# Nanobody variants against a ParE-like toxin

The starting design is a nanobody (VHH) that sits across a helix, a loop and neighbouring strands of a ParE-like toxin domain-containing protein from Enterobacterales. All structures and binding effects here are a prediction model's plausible guesses, not measurements.

Target sequence: MKPRIPVDIRRRAKMLIRLWRSGAIYAKRTYRRKYLSIPVNRRWRALSKDNGRHWDVMSHATYDNEI

Starting binder: QVQLQESGGGLVQAGGSLRLSCAASGRISSIVGMGWYRQAPGKEREFVATIYPGDFTLYADSVKGRFTISRDNAKNTVYLQMNSLKPEDTAVYYCAALEKLSVEEWMSGYRRGIYWGQGTQVTVSS

Co-folded model of the target and the binder:
């Protein structure tokens, strides 16, 4: 069972992804697989495996397993 | 160097409307957004509105529903339509041109990478 993403985290991630699409902020690249990454806060990350076409919001622990 | 030229300020009665314009010129390739800030006498400069590509807009809570930011990319010009003006909207309005930031810089509220116009006075009488 996947942990539920808090509503405020979903809203914050959506805003950050829109800012990235608009060009307002930089995204990071993961070291090994060169995925795009946006820190939402200390516990939550947004990750794109396809150069920004689709984004998944996940816990930091899940993120560490995916990159 | 980025140059910003504001226009459209003036004196208006409460409940009235004004439209501010700001044209950007010079070395604008690093500019990703434009916006408006304001400064009332004896107060610090405060955020009013910004617009980013894709018509992504942000507003201060105090102006939501009354002010609308828009742009004309062909003219490198941003506009602020101000409706239902109140005496507390009285301020010098500054055009701002915004550079790209890291997430950390954006989230901190620190205003790095901002170019300012000279300002235009808006006065709202009661």
């Amino acid at each position: 069972m996947k942990p539920r993403i808090p509503v405020d985290i979903r809203r914050r991630a959506k805003m950050l992804i829109r800012l990235w699409r608009s060009g307002a902020i930089y995204a990071k690249r993961t070291y090994r697989r060169k995925y795009l990454s946006i820190p939402v806060n200390r516990r939550w990350r947004a990750l794109s495996k396809d150069n920004g076409r689709h984004w998944d919001v996940m816990s930091h622990a899940t993120y560490d397993n995916e990159i | 160097q980025v140059q910003l030229q504001e226009s459209g300020g003036g004196l208006v009665q409460a409940g009235g409307s004004l439209r501010l314009s700001c044209a950007a010129s010079g070395r604008i390739s690093s500019i990703v957004g434009m916006g408006w800030y304001r400064q009332a006498p004896g107060k610090e400069r405060e955020f009013v509105a910004t617009i980013y590509p894709g018509d992504f807009t942000l507003y201060a809570d105090s102006v939501k529903g009354r002010f609308t930011i828009s742009r004309d990319n062909a003219k490198n010009t941003v506009y602020l339509q101000m409706n239902s003006l109140k005496p507390e909207d009285t301020a010098v309005y500054y055009c701002a041109a915004l550079e790209k930031l890291s997430v950390e810089e954006w989230m901190s509220g620190y205003r790095r990478g901002i170019y300012w116009g000279q300002g235009t006075q808006v006065t709202v009488s009661s």

Numbering is sequential along each chain, not by an antibody scheme.

In the binder's CDR2, Tyr52 and Phe56 rest around target Leu19, while Val32 of CDR1 touches target Gly23. CDR3 follows the target loop from Gly23 to Tyr26, pairing with its backbone, and also reaches the target helix and target Lys28 and Pro39. Each trial is compared with the working design, the best so far, and its mutations are dropped unless stated otherwise. All mutations are in the binder.

## The target loop and adjacent helix

Trial 1 makes Val32Asn/Leu101Ile. The valine touches target Gly23, and the leucine's backbone hydrogen-bonds to target Ala24 and Tyr26. Computed binding is essentially unchanged. Asn32 adds a hydrogen bond to the backbone of target Gly23 and Ile101 keeps the backbone pairing, but binder Tyr52 and Trp106 lose touch with target Leu19 and Met15, respectively. Gains and losses may cancel.

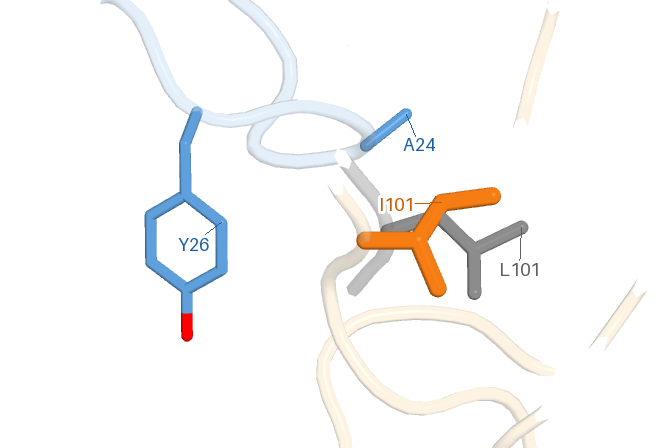
Leu101Ile beside target Ala24 and Tyr26, with the old side chain in gray, the new one in orange and target residues in blue. Here and below, any dashes link polar atoms that lie close in one sampled model; the text goes by what most predictions agree on, which may be fewer bonds.

Trial 2, Leu101Phe/Trp106Leu, changes the same leucine and the tryptophan lying against target Met15, Leu19 and Ile25. The pair is expected to hurt binding. The variant has no reliable placement, so its contacts cannot explain why. One possibility is that a ring at binder position 101 disturbs the backbone pairing.

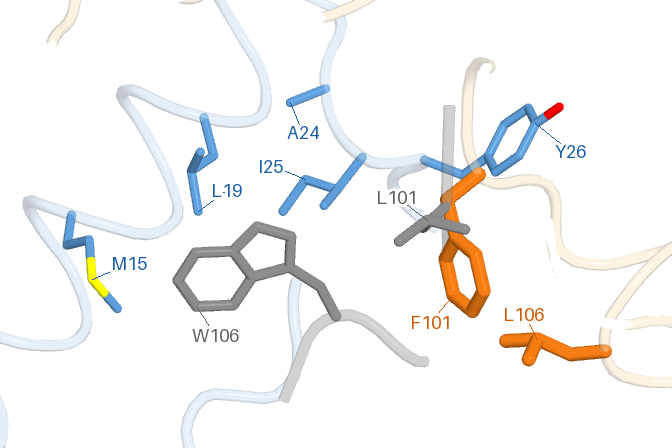
Leu101Phe/Trp106Leu laid onto the earlier design's pose, near target Met15, Leu19, Ile25 and Tyr26.

In trial 3, Lys100Ile/Val103Met replaces a lysine that lies along target Gly23, Ile25 and Tyr26 and a valine that touches target Leu16 and Pro39. Computed binding goes down, and the pose is uncertain. Branched isoleucine may follow the loop less well than flexible lysine, or methionine may be too long for the valine's space.

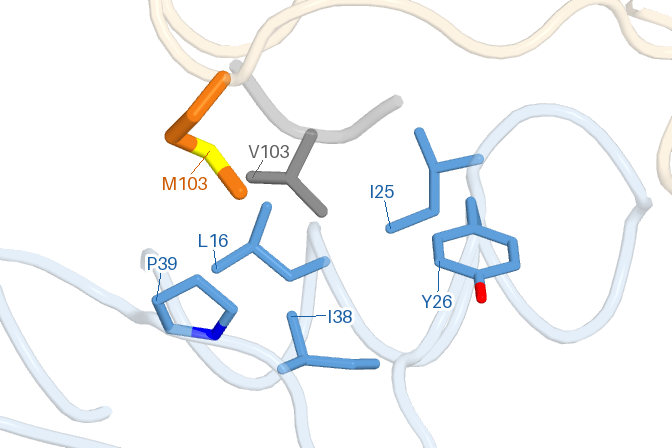
Val103Met among target Leu16, Ile25, Tyr26, Ile38 and Pro39.

Trial 4 tests Tyr52His/Val103Ile, changing that valine along with the tyrosine that rests on target Leu19 and Ala24. This is predicted to diminish binding. No dependable pose emerges. Histidine offers less nonpolar surface and isoleucine needs more room, and either could be responsible.

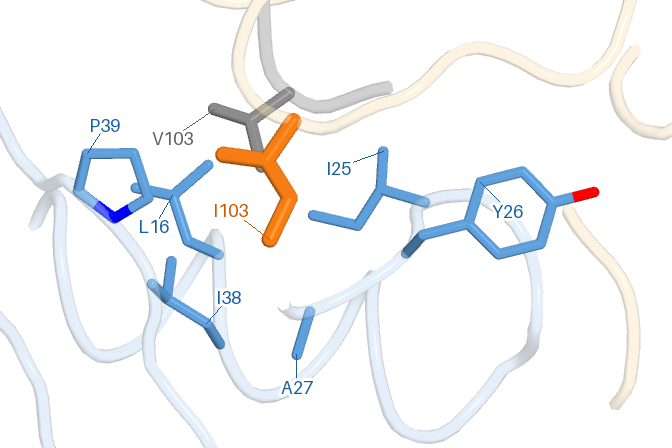
Val103Ile near target Leu16, Ile25, Tyr26 and Pro39.

## CDR2 and the CDR3 contact segment

Trial 5, Tyr52Thr/Phe56Leu, exchanges the CDR2 rings that together cover target Arg18, Leu19 and Ala24. Computed binding falls. The complex is poorly defined, so thinner coverage of the helix by the smaller side chains is only a guess.

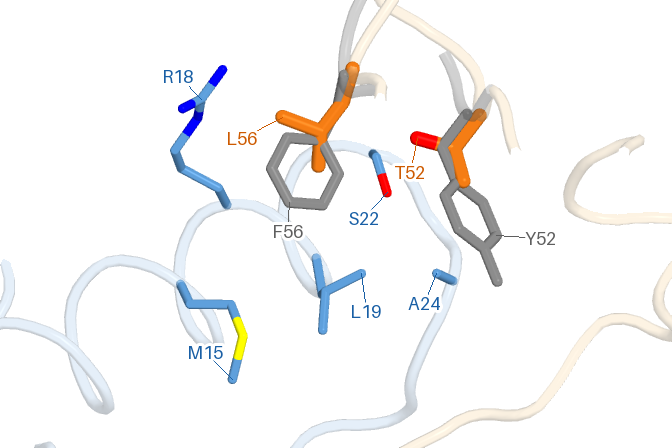
Tyr52Thr/Phe56Leu laid onto the earlier design's pose, near target Arg18, Leu19 and Ala24.

Trial 6 makes Pro53Gly/Glu104Gln. The proline only grazes target Ser22, and the glutamate forms a salt bridge with target Lys28. The pair is predicted to boost binding greatly, and the variant becomes the working design. Gly53 now makes a backbone-to-backbone hydrogen bond with target Ser22, while Gln104 has no consistent partner. Binder Tyr52 also loses target Leu19, and binder Trp106 loses target Met15.

Glycine has the backbone NH and the flexibility that proline lacks, which plausibly lets CDR2 settle against the target. Neither mutation is tested alone, however.

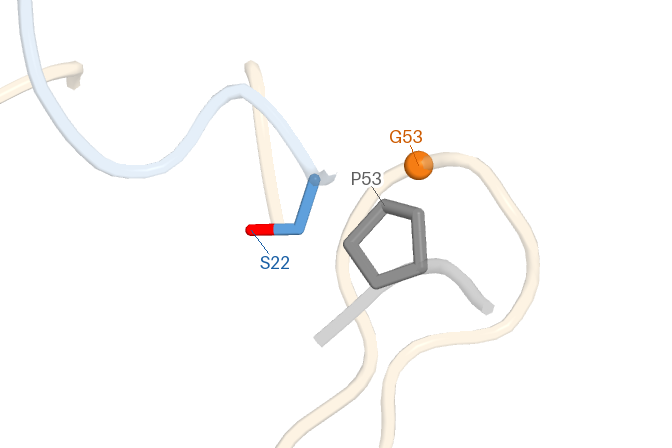
Pro53Gly next to target Ser22.

In trial 7, Phe56Asp/Ser102Thr replaces a ring now resting on target Arg18, Leu19 and Ser22 and a serine that brushes target Ile25 and Tyr26. Computed binding drops sharply, with no trustworthy pose to show why. In this background, the new side chains may fail to make up for the ring's lost packing.

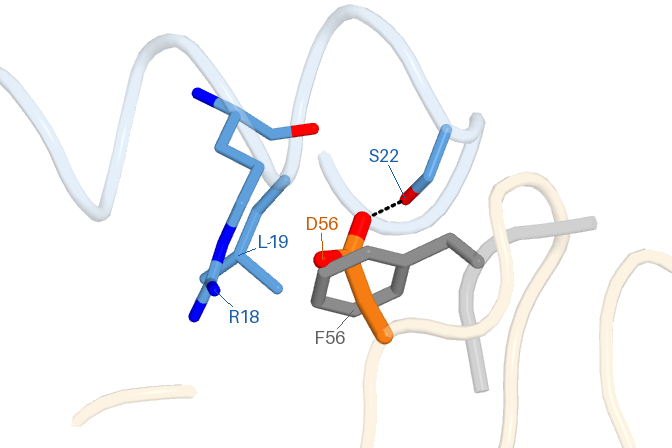
Phe56Asp beside target Arg18, Leu19 and Ser22.

Trial 8, Phe56Asp/Leu101Ser, combines the same ring replacement with a change to the leucine paired with target Ala24 and Tyr26. It is expected to hurt considerably, and the binder's position is unresolved. Serine could make the same backbone bonds, but the leucine side chain may help hold CDR3 in shape for them.

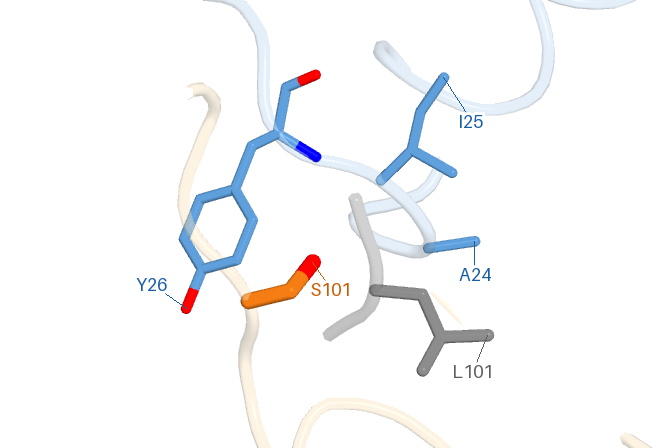
Leu101Ser laid onto the earlier design's pose, beside target Ala24, Ile25 and Tyr26.

Trial 9 tests Tyr52Leu/Trp106Tyr. In the working design the tyrosine touches target Ser22 and Ala24, and the tryptophan touches target Leu19 and Ile25. Predicted binding is much weaker, and new contacts cannot be assigned. Both replacements can pack against nonpolar groups, which suggests that shape matters at one or both sites.

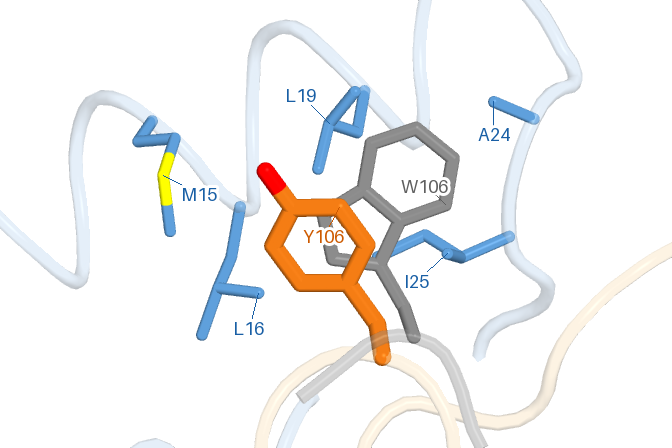
Trp106Tyr near target Met15, Leu16, Leu19 and Ile25.

Trial 10 makes Lys100Asp/Ser102Leu, at the lysine along target Gly23, Ile25 and Tyr26 and the serine at the edge of that patch. This is predicted to diminish binding severely. The pose is unreliable, but aspartate lacks the long aliphatic stem with which lysine probably packs, and leucine may crowd the serine's site.

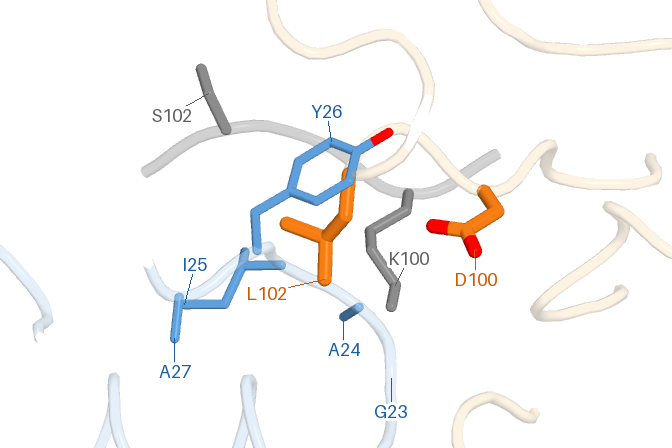
Lys100Asp/Ser102Leu laid onto the earlier design's pose, along target Gly23 to Ala27.

In trial 11, Leu101Tyr/Trp106Leu alters the residue paired with target Ala24 and Tyr26 and the one covering target Leu19 and Ile25. Computed binding goes down steeply, without a settled pose. The result resembles trial 2, but both variants combine a ring at binder position 101 with Trp106Leu, so the causes stay entangled.

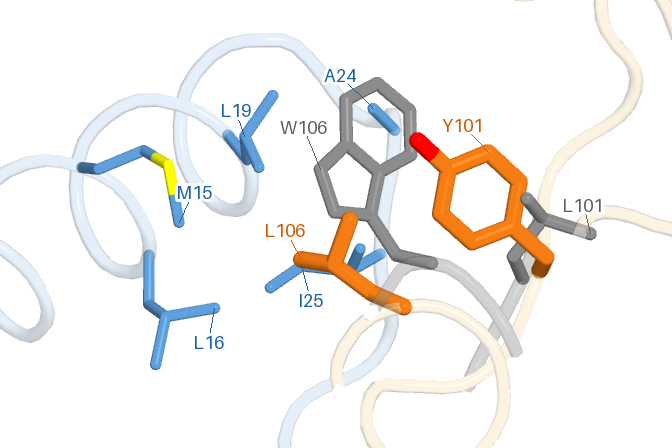
Leu101Tyr/Trp106Leu near target Met15, Leu19, Ala24 and Ile25.

Trial 12, Lys100Phe/Leu101Val, changes neighbours that hold the target's Gly23 to Tyr26 loop, the first by packing and the second by backbone bonds. It is expected to hurt badly. No clear placement results, though a rigid ring beside a beta-branched residue could distort this stretch of CDR3.

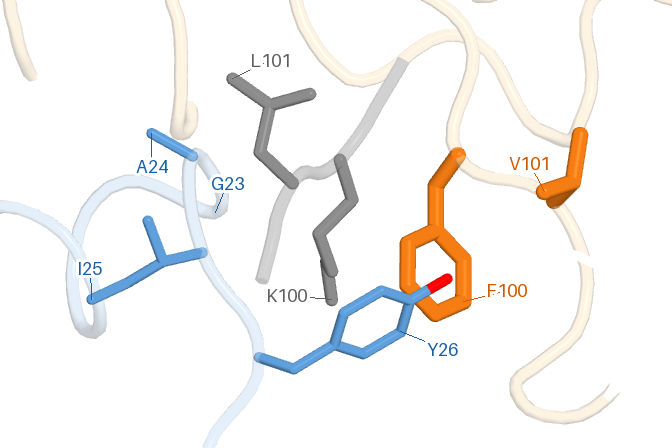
Lys100Phe/Leu101Val laid onto the earlier design's pose, along target Gly23 to Tyr26.

Trial 13 tests Tyr52Gly/Leu101Phe, replacing the ring on target Ser22 and Ala24 and the leucine paired with target Ala24 and Tyr26. A large loss of binding is predicted, and the geometry is uncertain. Glycine leaves no side chain to pack, and a ring at binder position 101 again accompanies a loss, so both may contribute.

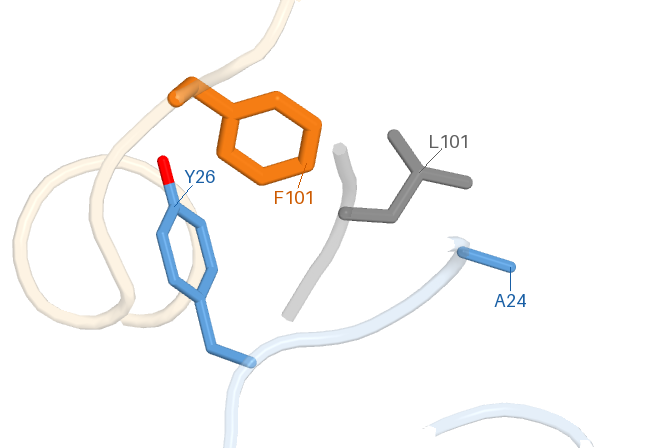
Leu101Phe laid onto the earlier design's pose, beside target Ala24 and Tyr26.

Trial 14 makes Gly53Glu/Ser102Gly. The original glycine bonds to the backbone of target Ser22, and the serine lightly touches target Ile25 and Tyr26. Computed binding falls a long way, leaving no credible pose. Binder position 53 may have little room for a side chain, or glycine at 102 may loosen CDR3.

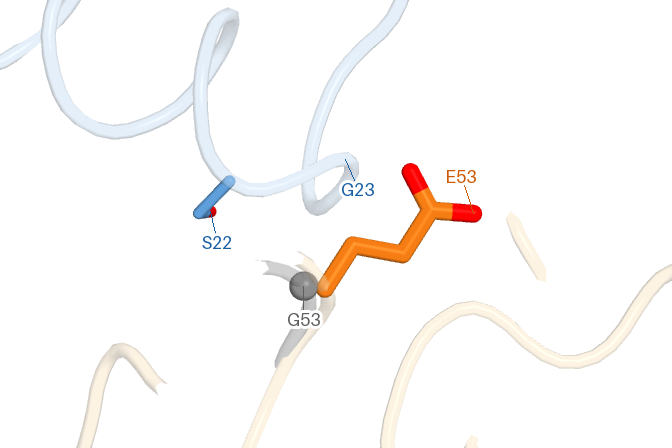
Gly53Glu laid onto the earlier design's pose, next to target Ser22 and Gly23.

## The strand edge at target Lys28

Trial 15, Ser102Thr/Gln104Glu, changes the serine skimming target Ile25 and Tyr26 and the glutamine that lacks a steady partner. The pair is expected to help binding, and both mutations enter the working design. Glu104, the starting residue, restores the salt bridge with target Lys28, while Thr102 still makes only glancing contact. The charge pairing is the likelier explanation, though the trial does not isolate it.

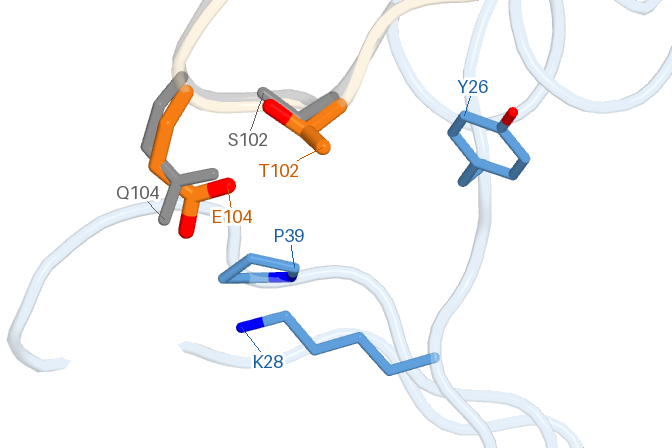
Ser102Thr/Gln104Glu with target Tyr26, Lys28 and Pro39.

## The helix face around target Leu19

In trial 16, Trp106Ile/Met107Tyr replaces the tryptophan on target Leu19 and Ile25 and the methionine on target Arg12 and Leu16. This is predicted to diminish binding greatly. Ile106 keeps only target Ile25, and Tyr107 trades its helix contacts for a hydrogen bond to the backbone of target Val40. Releasing the helix at both positions may cost more than that bond returns.

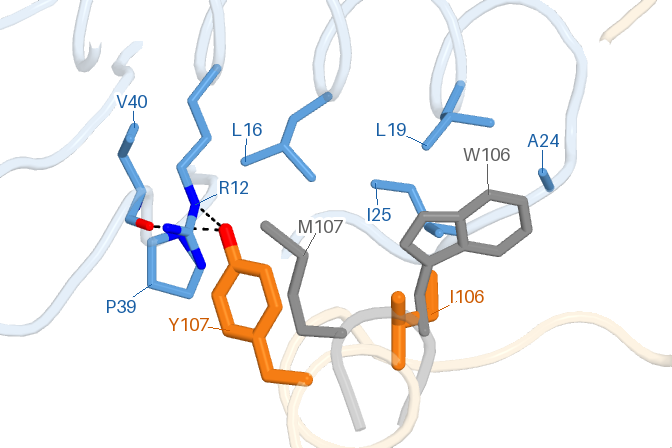
Trp106Ile/Met107Tyr near target Arg12, Leu16, Leu19, Ile25 and Val40.

Trial 17 tests Tyr52Trp/Thr102Phe. The tyrosine now rests on target Ala24, and the threonine grazes target Ile25 and Tyr26. Computed binding goes down markedly. The variant cannot be placed with confidence, but both replacements are larger and either could overfill its site.

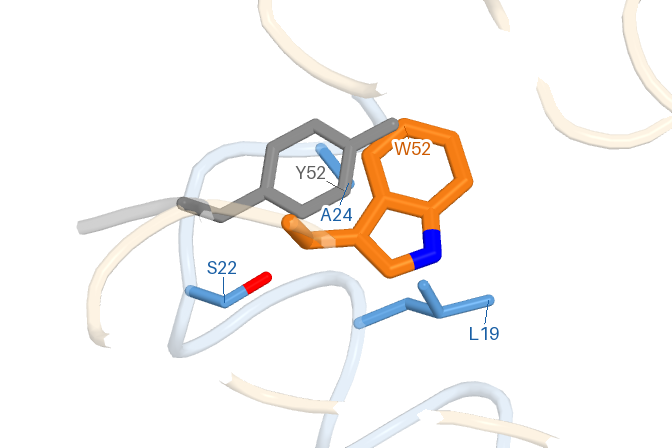
Tyr52Trp beside target Leu19, Ser22 and Ala24.

Trial 18, Tyr52Phe/Phe56Tyr, removes a hydroxyl from the ring on target Ala24 and adds one to the ring on target Arg18, Leu19 and Ser22. The swap is expected to hurt. Both rings keep their partners, so the contacts do not explain the loss.

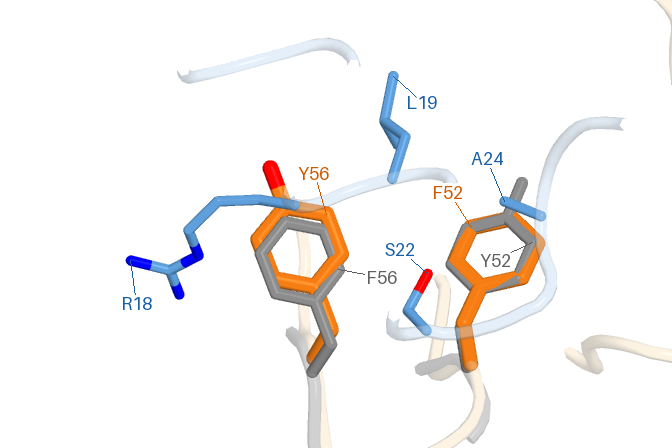
Tyr52Phe/Phe56Tyr with target Arg18, Leu19, Ser22 and Ala24.

Trial 19 makes Phe56Asp/Trp106Ile, replacing the phenylalanine on target Arg18, Leu19 and Ser22 and the tryptophan on target Leu19 and Ile25. Computed binding goes up, and both mutations are kept. Asp56 forms a salt bridge with target Arg18 and lies against target Met15 and Leu19, while Ile106 hardly reaches target Ile25.

Contacts shift elsewhere too. Binder Val32 moves from target Gly23 to Ala24, binder Tyr52 regains target Leu19, and binder Glu104 adds packing against target Lys28. The backbone bonds from binder Gly53 to target Ser22 and from binder Leu101 to target Ala24 are lost.

With other partners, Phe56Asp (trials 7 and 8) and Trp106Ile (trial 16) accompany large predicted losses. Removing both rings together may let the binder reseat so that aspartate meets arginine. Binder Glu104, absent in trials 7 and 8, may also matter.

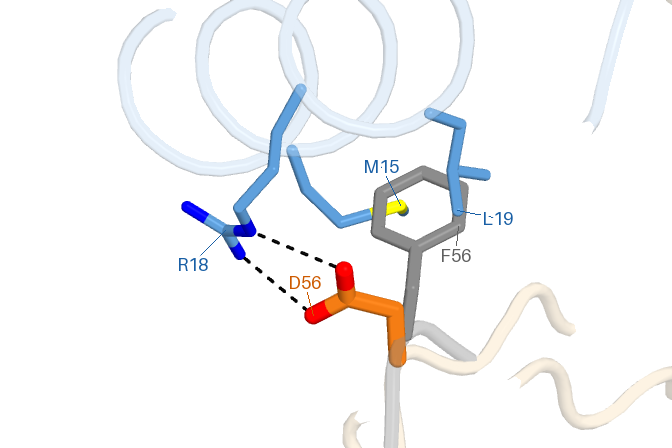
Phe56Asp with the old binder laid onto the new pose, beside target Met15, Arg18 and Leu19.

## The whole interface

The best design of the series is that of trial 19, which differs from the start by Pro53Gly/Phe56Asp/Ser102Thr/Trp106Ile. It is predicted to bind far better than the start, and its interface is modelled with confidence.

Final binder: QVQLQESGGGLVQAGGSLRLSCAASGRISSIVGMGWYRQAPGKEREFVATIYGGDDTLYADSVKGRFTISRDNAKNTVYLQMNSLKPEDTAVYYCAALEKLTVEEIMSGYRRGIYWGQGTQVTVSS

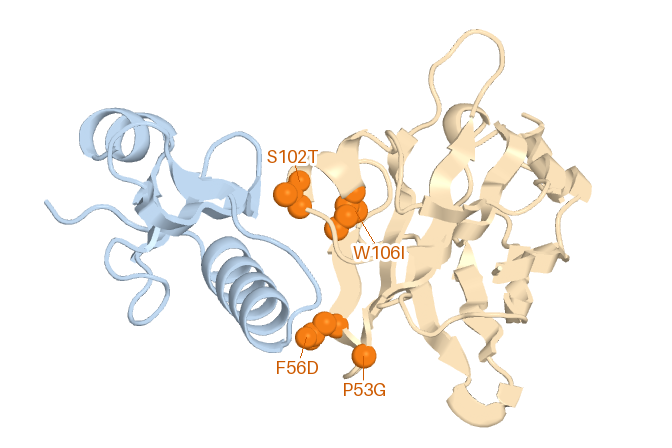
The final complex, with the target in pale blue, the binder in pale orange and side chains that differ from the start as orange spheres.

The predictions favor a binder that follows the target's Gly23 to Tyr26 loop and offers acidic side chains to the basic residues on either side. Binder Asp56 pairs with target Arg18, and binder Glu104 with target Lys28. Aspartate at 56 is favored only alongside Ile106 and Glu104, while the other working designs keep Phe56 and Trp106.

In CDR3, the favored residues are long, flexible Lys100 along the target loop, Leu101 with its backbone bonded to target Tyr26, small Thr102 against that same tyrosine, and compact Val103 on target Pro39. In CDR2, they are Tyr52 over target Leu19 and Ala24, glycine at 53, and nonpolar Leu58 on target Met15. Binder Val32 adds packing on target Ala24. Framework Lys64 lies near the like charge of target Arg12, a possible liability that remains untested.

The predictions argue against rings at binder position 101, extra bulk at 102 or 103, replacing Tyr52 or Lys100, and giving up helix packing at 106 and 107 together. Since every trial changes two residues, these preferences apply to combinations and are less certain for any single position.